User: The target is a methyltransferase from Capnocytophaga, possibly a single domain of it.

Target sequence: MALFSYLQFLLKSTNQHGVHSPFVYNFVTKCLYNNQLIPKKELKHSSTTLSNLQVRLLLKIIRYFSAYHILTDDISIKNLSNINTCCCISTSSSRDTFDLIFVNHAPMNADLRDYLPLLHNDSILVINNIHQKEKEPLWQQLIADERVTVYVDVYVQGYVFVRKEQGKEGFYIRP

Starting minibinder: SAHEVVLLYQVIREDGSSLAIWLKPYEDDDGEIRQLVVIRVEDPNGRINVFIWRKEDLIEMLQ

Folding the sequences together gives this model.
């Protein structure tokens, strides 16, 4: 009797924690859906390679994660807002790891999995335009890799994490 | 109520697959507490997919 009541209490407590990752919940509510993190007035210039939504999402992510060491195949992002003064932007993998990797141009024969060893436990890999015909196979191959524990599809971009403490989960979020 | 996580629906099949629908609070740009609709699907192989909408966006889509 007492053991059964205690088991019922444990099951109820588990149900309260049966909600998806607190990490992703905070990322969505405090970064992706938080326009105060990057006000529209900070989007004063156009980008020829990124839409306004894509710029805003990238800037939010940089600020939310306090990303400093950034690897990218699109050096023009250094001209967005204050990225060049607040971040160390690299176009080569001269470091063991980076806080954020931004991939905009990925050629047809690229393998996005090559970026995974360059991520530390708190890093984010940001892939622009994951639903373009040429990129979608690269995205699917990337998220299928066992090292990827969390992936997020917001249509215009995809985000990948390699956090060891999390089980594999995919998130589909309307920005 | 709108400030709490609410399980709206859950089904668990014999093969281990499941679907759950939650309402979860979030604070919008104006500081108002709104709700997310969260759908969590687990297939028989243990693969988990989660879909998230702002409640009002989902209501608009269904009209």
């Amino acid at each position: 009797m007492a053991l059964f009541s205690y088991l019922q209490f444990l099951l109820k407590s588990t149900n309260q924690h049966g909600v998806h990752s607190p990490f992703v919940y905070n990322f969505v509510t405090k970064c992706l859906y938080n326009n105060q993190l990057i006000p529209k007035k900070e989007l004063k210039h156009s980008s020829t390679t990124l839409s306004n939504l894509q710029v805003r999402l990238l800037l939010k992510i940089i600020r939310y994660f306090s990303a400093y060491h950034i690897l990218t195949d699109d050096i023009s992002i250094k001209n967005l807002s204050n990225i060049n003064t607040c971040c160390c932007i690299s176009t080569s993998s001269s470091r063991d790891t980076f806080d954020l990797i931004f991939v905009n141009h990925a050629p047809m024969n690229a393998d996005l999995r090559d970026y995974l060893p360059l991520l530390h436990n708190d890093s984010i890999l940001v892939i622009n335009n994951i639903h373009q015909k040429e990129k979608e196979p690269l995205w699917q191959q990337l998220i299928a890799d066992e090292r990827v524990t969390v992936y997020v599809d917001v249509y215009v971009q995809g985000y990948v994490f390699v956090r060891k403490e999390q089980g594999k989960e995919g998130f589909y979020i309307r920005p | 109520s709108a400030h709490e996580v609410v399980l709206l629906y859950q089904v668990i099949r014999e093969d281990g697959s499941s679907l759950a629908i939650w309402l979860k609070p979030y604070e919008d740009d104006d500081g108002e507490i709104r709700q997310l609709v969260v759908i969590r699907v687990e297939d028989p192989n243990g693969r988990i997919n989660v879909f998230i909408w702002r409640k009002e966006d989902l209501i608009e889509m269904l009209q």

Advisor: Every structure and change in binding discussed here is predicted, not measured.

User: Binder Phe51 rests against target Tyr172, while Ile52 touches Ile173 and forms backbone hydrogen bonds with Tyr172 and Arg174. Say whether F51L/I52L raises binding.

Advisor: It doesn't; predicted binding is flat, so the starting design remains the baseline. Leu51 only grazes Tyr172, and Leu52 loses the Arg174 bond but reaches target Val28. The binder shifts, and gains may offset losses.

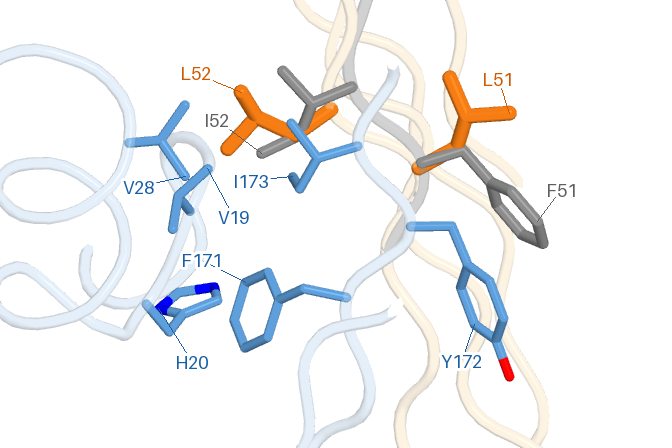
F51L/I52L near target Val28, Tyr172 and Ile173, with old side chains gray, new ones orange and target residues blue. In every panel, a dashed line is a polar contact in that particular model; the discussion ignores those that don't recur across predictions.

User: Would you expect F51I/I52V, at those same strand positions, to loosen the binder's hold?

Advisor: Yes, the modelled hold loosens. Ile51 scarcely reaches target Tyr172, while Val52 keeps its Tyr172 bond and Ile173 contact but loses Arg174. These smaller side chains apparently gain nothing in compensation.

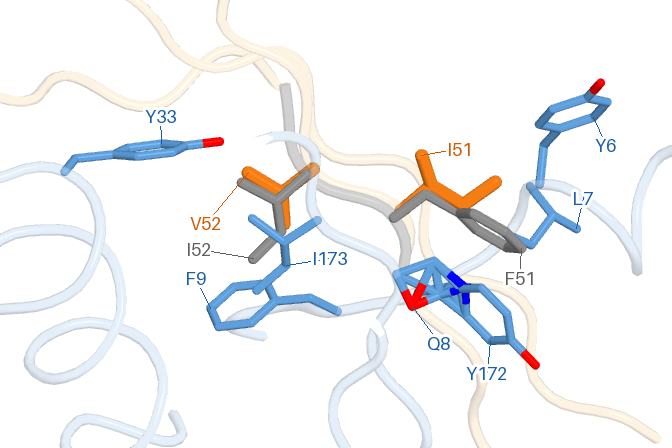
F51I/I52V beside target Tyr172 and Ile173.

User: Binder Val5, in a loop, has no steady contact; Arg54 lies against target Tyr33 and hydrogen-bonds to the Pro175 backbone. Is the V5I/R54P mutant predicted to bind less well than the baseline?

Advisor: Yes, far weaker binding is predicted, with no reliable placement on the target. Proline removes arginine's reach and may distort the strand, though its effect isn't isolated.

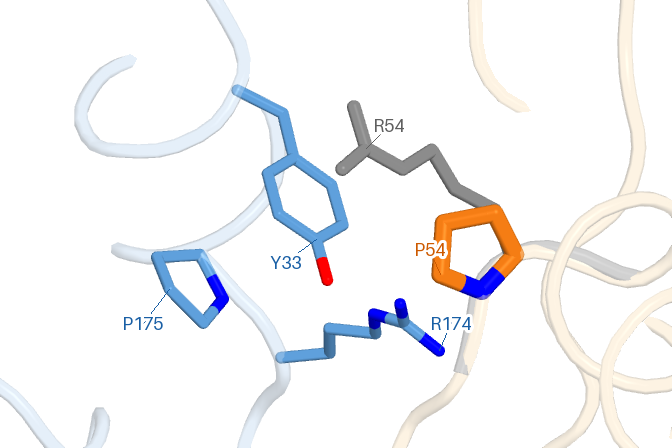
R54P with target Tyr33, Arg174 and Pro175.

User: Binder Ile48, on the same strand as Arg54, touches target Glu169 and pairs with the Gly170 backbone. Would I48Y/R54F make the binder better?

Advisor: Probably not; it looks far worse, and its position becomes uncertain. Either ring might fit poorly, and phenylalanine cannot supply arginine's side-chain hydrogen bond.

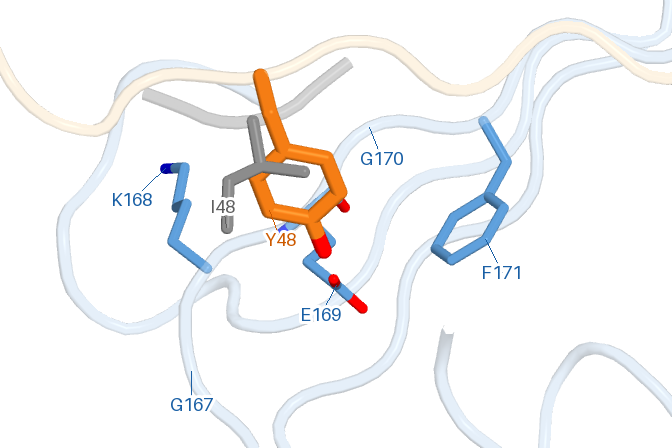
I48Y laid onto the earlier design's pose, near target Glu169 and Gly170.

User: Binder Pro25 hydrogen-bonds through its backbone to target Tyr25. Tell me if P25I/R54V compromises binding.

Advisor: Yes, predicted binding is severely compromised, again without a dependable pose. All three mutants lacking Arg54 fare this way, suggesting that it matters, although each carries a second replacement.

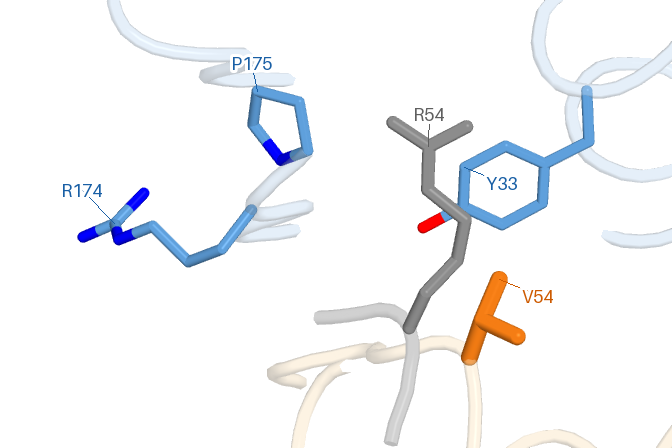
R54V with target Tyr33, Arg174 and Pro175.

User: Binder Asp57, in the helix, just brushes target Arg174. Should I48V/D57K, which also trims Ile48, be considered a downgrade?

Advisor: No, the prediction is essentially a lateral move. Val48 preserves the contacts with target Glu169 and Gly170, and Lys57 finds no steady partner. A smaller branched residue seems sufficient at 48.

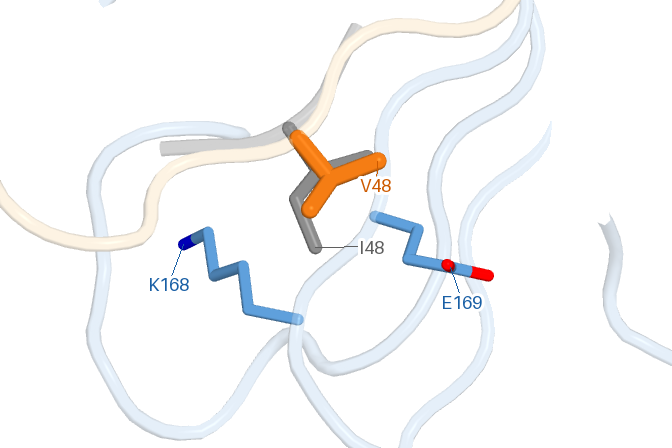
I48V beside target Lys168 and Glu169.

User: Binder loop residue Asp29 hydrogen-bonds with target Asn35 and Gln36; Met61, in the helix, has no steady contact. Say whether D29T/M61F raises binding.

Advisor: It doesn't; it lowers predicted binding. Binder Thr29 touches target Asn34 and Gln36 without those bonds, and Phe61 only skims target Leu10. The lost hydrogen bonds are a plausible cause.

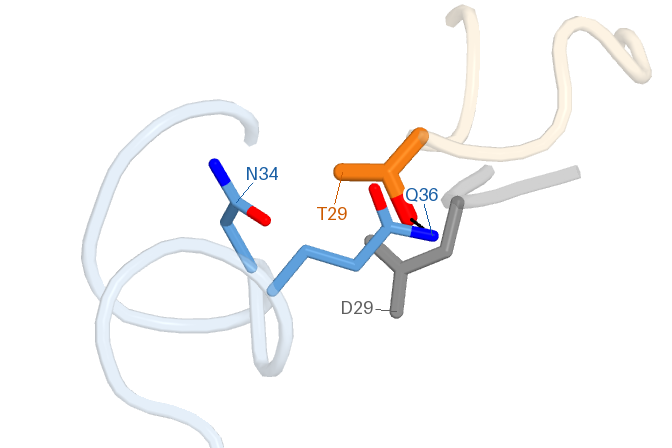
D29T near target Asn34 and Gln36, with the old binder laid onto the new pose.

User: Binder Val50 pairs with the backbone of target Gly170 and Tyr172 and leans on Phe171. Would you expect V5I/V50N, which also changes the unengaged Val5, to loosen the hold?

Advisor: No, it greatly tightens the predicted hold, and this mutant becomes the baseline. Asn50 keeps valine's contacts and adds hydrogen bonds to target Glu169 and the Gly170 backbone, while Ile5 barely reaches target Val19. The amide probably suits this polar strand edge, though the replacements aren't separated. As the binder shifts, its Asp29 loses some contact with Asn35 and its Arg54 loses the Pro175 bond.

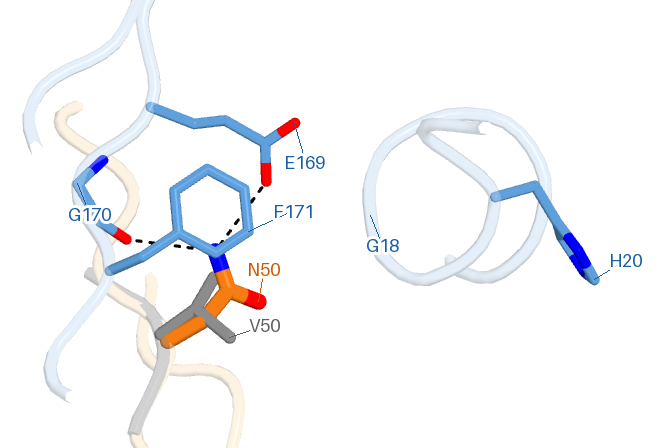
V50N with target Glu169, Gly170 and Phe171.

User: Binder Lys24, on the second strand, now rests on target Tyr25; loop residue Asp30 has no steady partner. Is the K24I/D30E mutant expected to bind less well than the baseline?

Advisor: No; it is predicted to bind better, and both replacements join the baseline. Ile24 only grazes Tyr25, as Glu30 does target Gln36, so the contacts don't explain the gain.

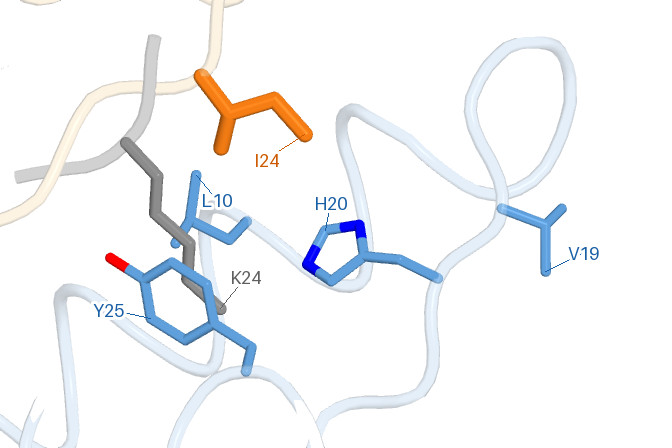
K24I near target Val19, His20 and Tyr25.

User: Binder Pro25 still bonds to target Tyr25, and Phe51 still meets Tyr172. Would P25D/F51W make the binder better?

Advisor: Probably not; it looks unchanged, and the baseline stays. Both contacts survive a shift in pose, presumably because the bond uses the binder's backbone and tryptophan offers another aromatic face.

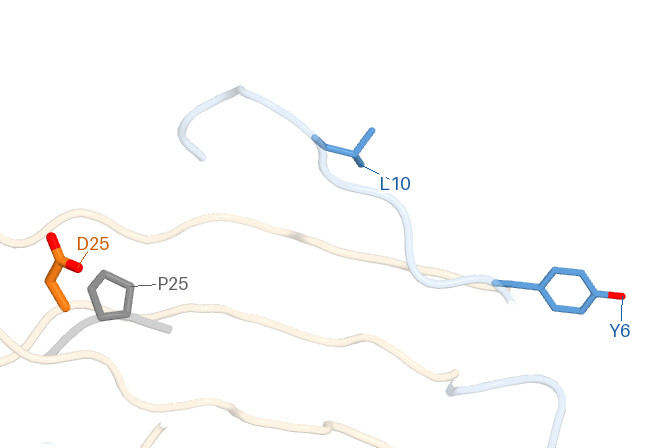
P25D near target Tyr6 and Leu10.

User: Binder Asp29 now touches target Asn34 and bonds with Asn35 and Gln36; Asn49 hydrogen-bonds to target Tyr151 and touches Tyr172. Tell me if D29N/N49Y compromises binding.

Advisor: Yes, computed binding is compromised. Asn29 keeps its packing but no hydrogen bonds, and bulky Tyr49 only brushes target Tyr151, Gly170 and Tyr172. New contacts elsewhere, with target Phe9 and Ala2, apparently cannot repay the lost bonds.

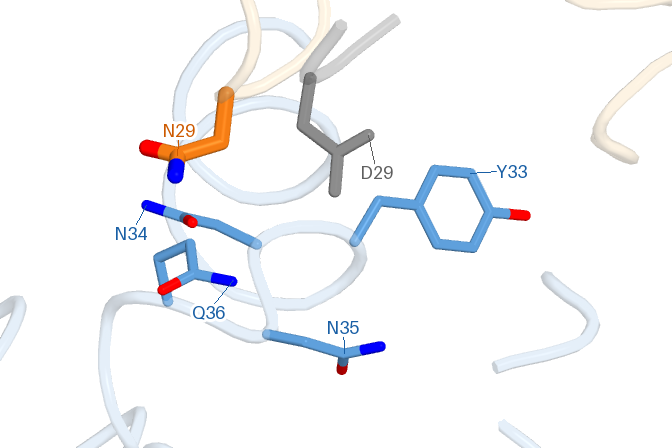
D29N beside target Asn34, Asn35 and Gln36.

User: Next to Pro25, binder Tyr26 lies against the target helix at Tyr25 and Thr29. Should P25K/Y26K be considered a downgrade?

Advisor: Yes, a large predicted downgrade. Lys25 loses the Tyr25 bond, and Lys26 trades ring packing for a hydrogen bond to target Asn26. The binder gains contacts with target Val19 and His20, but its Asp29 loses most of its own, suggesting that this strand helps position the loop.

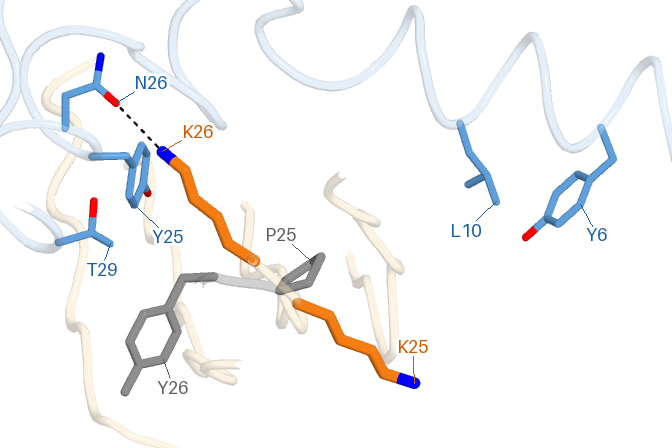
P25K/Y26K with target Tyr25, Asn26 and Thr29.

User: Binder Asn50 bonds through its side chain to target Gly170, and Asp29 to the Asn35 backbone. Say whether D29A/N50V raises binding.

Advisor: It doesn't; modelled binding falls. Ala29 touches only target Gln36, and Val50 keeps the backbone pairing without the extra bond. Binder Arg40 also loses a salt bridge to target Glu169, although Glu30 gains a bond to Gln36. This fits a useful Asn50, but losing Asp29 could also account for it.

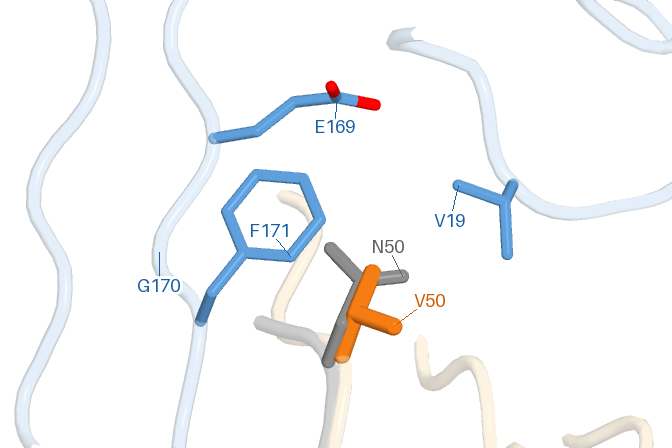
N50V with target Glu169, Gly170 and Phe171.

User: Binder Arg47, unlike Asp29, has no steady target contact. Would you expect D29H/R47F to loosen the hold?

Advisor: Yes, it is predicted to loosen. His29 keeps only packing against target Gln36, and Phe47 stays unengaged. The lost loop bonds probably outweigh new contacts elsewhere with target Tyr6 and Phe9.

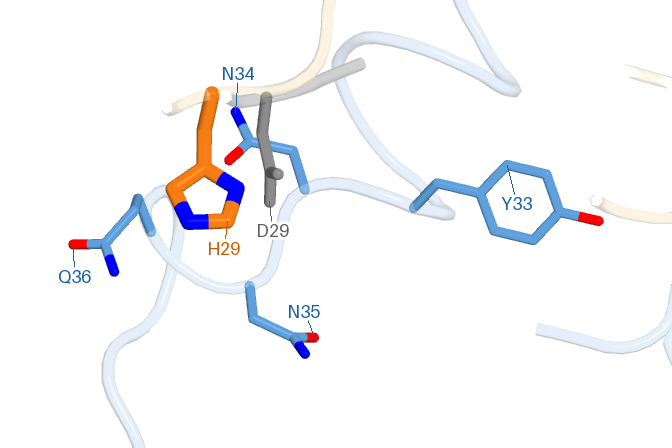
D29H near target Asn34, Asn35 and Gln36.

User: Binder Asn49 bonds to target Tyr151 and, like Phe51, touches Tyr172. Would N49H/F51D be predicted to bind less well than the baseline?

Advisor: Yes, weaker binding is expected. Asp51 forms a salt bridge with target Arg174, and binder Arg54 regains its Pro175 bond, but His49 hardly reaches Tyr151. Losing that hydrogen bond and the Tyr172 packing may cost more than the charge pair returns.

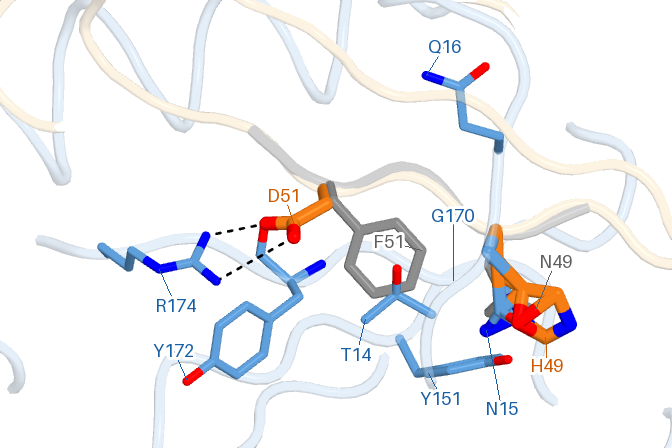
N49H/F51D near target Tyr151, Tyr172 and Arg174, with the old binder laid onto the new pose.

User: Binder Glu30 grazes target Gln36, and Phe51 sits against Tyr172. Would E30H/F51V make the binder better?

Advisor: Probably not; it looks unchanged. His30 and Val51 touch those partners only lightly, and binder Arg54 recovers its bond to target Pro175. A ring at 51 therefore seems dispensable.

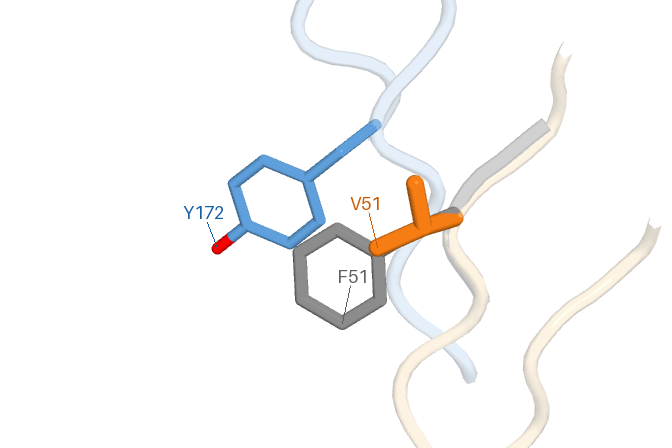
F51V beside target Tyr172.

User: Binder Pro25 bonds to target Tyr25, and Asp29 to Asn35 and Gln36. Tell me if P25F/D29H compromises binding.

Advisor: Yes, predicted binding suffers. His29 hydrogen-bonds to target Asn34 instead, Phe25 barely meets target Tyr25, and binder Tyr26 slips off that same ring. Both the helix contact and the loop bonds seem disturbed, so either replacement could be responsible.

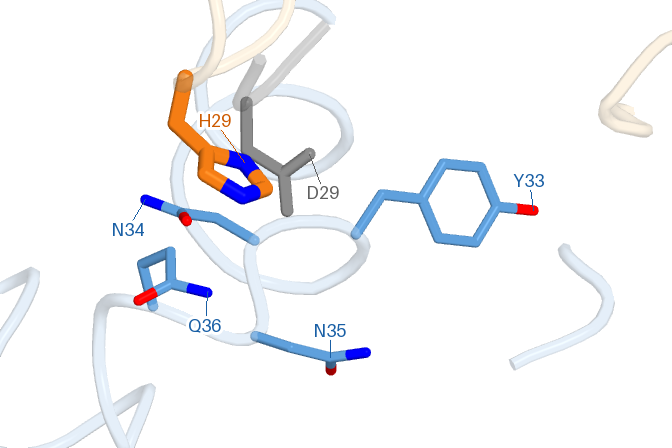
D29H with target Tyr33, Asn34, Asn35 and Gln36.

User: Which design is best overall?

Advisor: The baseline carrying V5I/K24I/D30E/V50N has a confidently modelled interface and is predicted to bind far better than the start.

Its sequence: SAHEIVLLYQVIREDGSSLAIWLIPYEDDEGEIRQLVVIRVEDPNGRINNFIWRKEDLIEMLQ

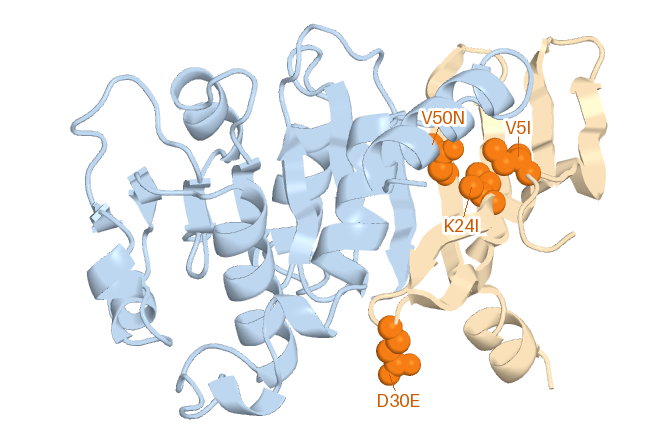
The whole complex, with the target pale blue, the binder pale orange and the V5I/K24I/D30E/V50N side chains as orange spheres.

User: What does this target want from a binder?

Advisor: The predictions favor a binder strand, residues 48 to 52, paired with the target backbone at Gly170 and Tyr172. Small amides suit 49 and 50, bonding to target Tyr151 and Gly170. Aliphatic side chains suit 48 and 52, while 51 tolerates several hydrophobic sizes. Alongside, binder Arg40 pairs with target Glu169, and Arg54 rests on Tyr33.

They also favor binder Tyr26 against target Tyr25 and Thr29, and aspartate at binder position 29, whose carboxylate can accept a hydrogen bond from the target's Asn35 backbone. Ile5, Ile24 and Glu30 accompany the gains without a clear role.

The predictions disfavor replacing binder Arg54 or Asp29, putting rings at 49, placing lysines at 25 and 26, or combining Ile51 with Val52. Because every mutant carries two replacements, each single-position preference remains an inference.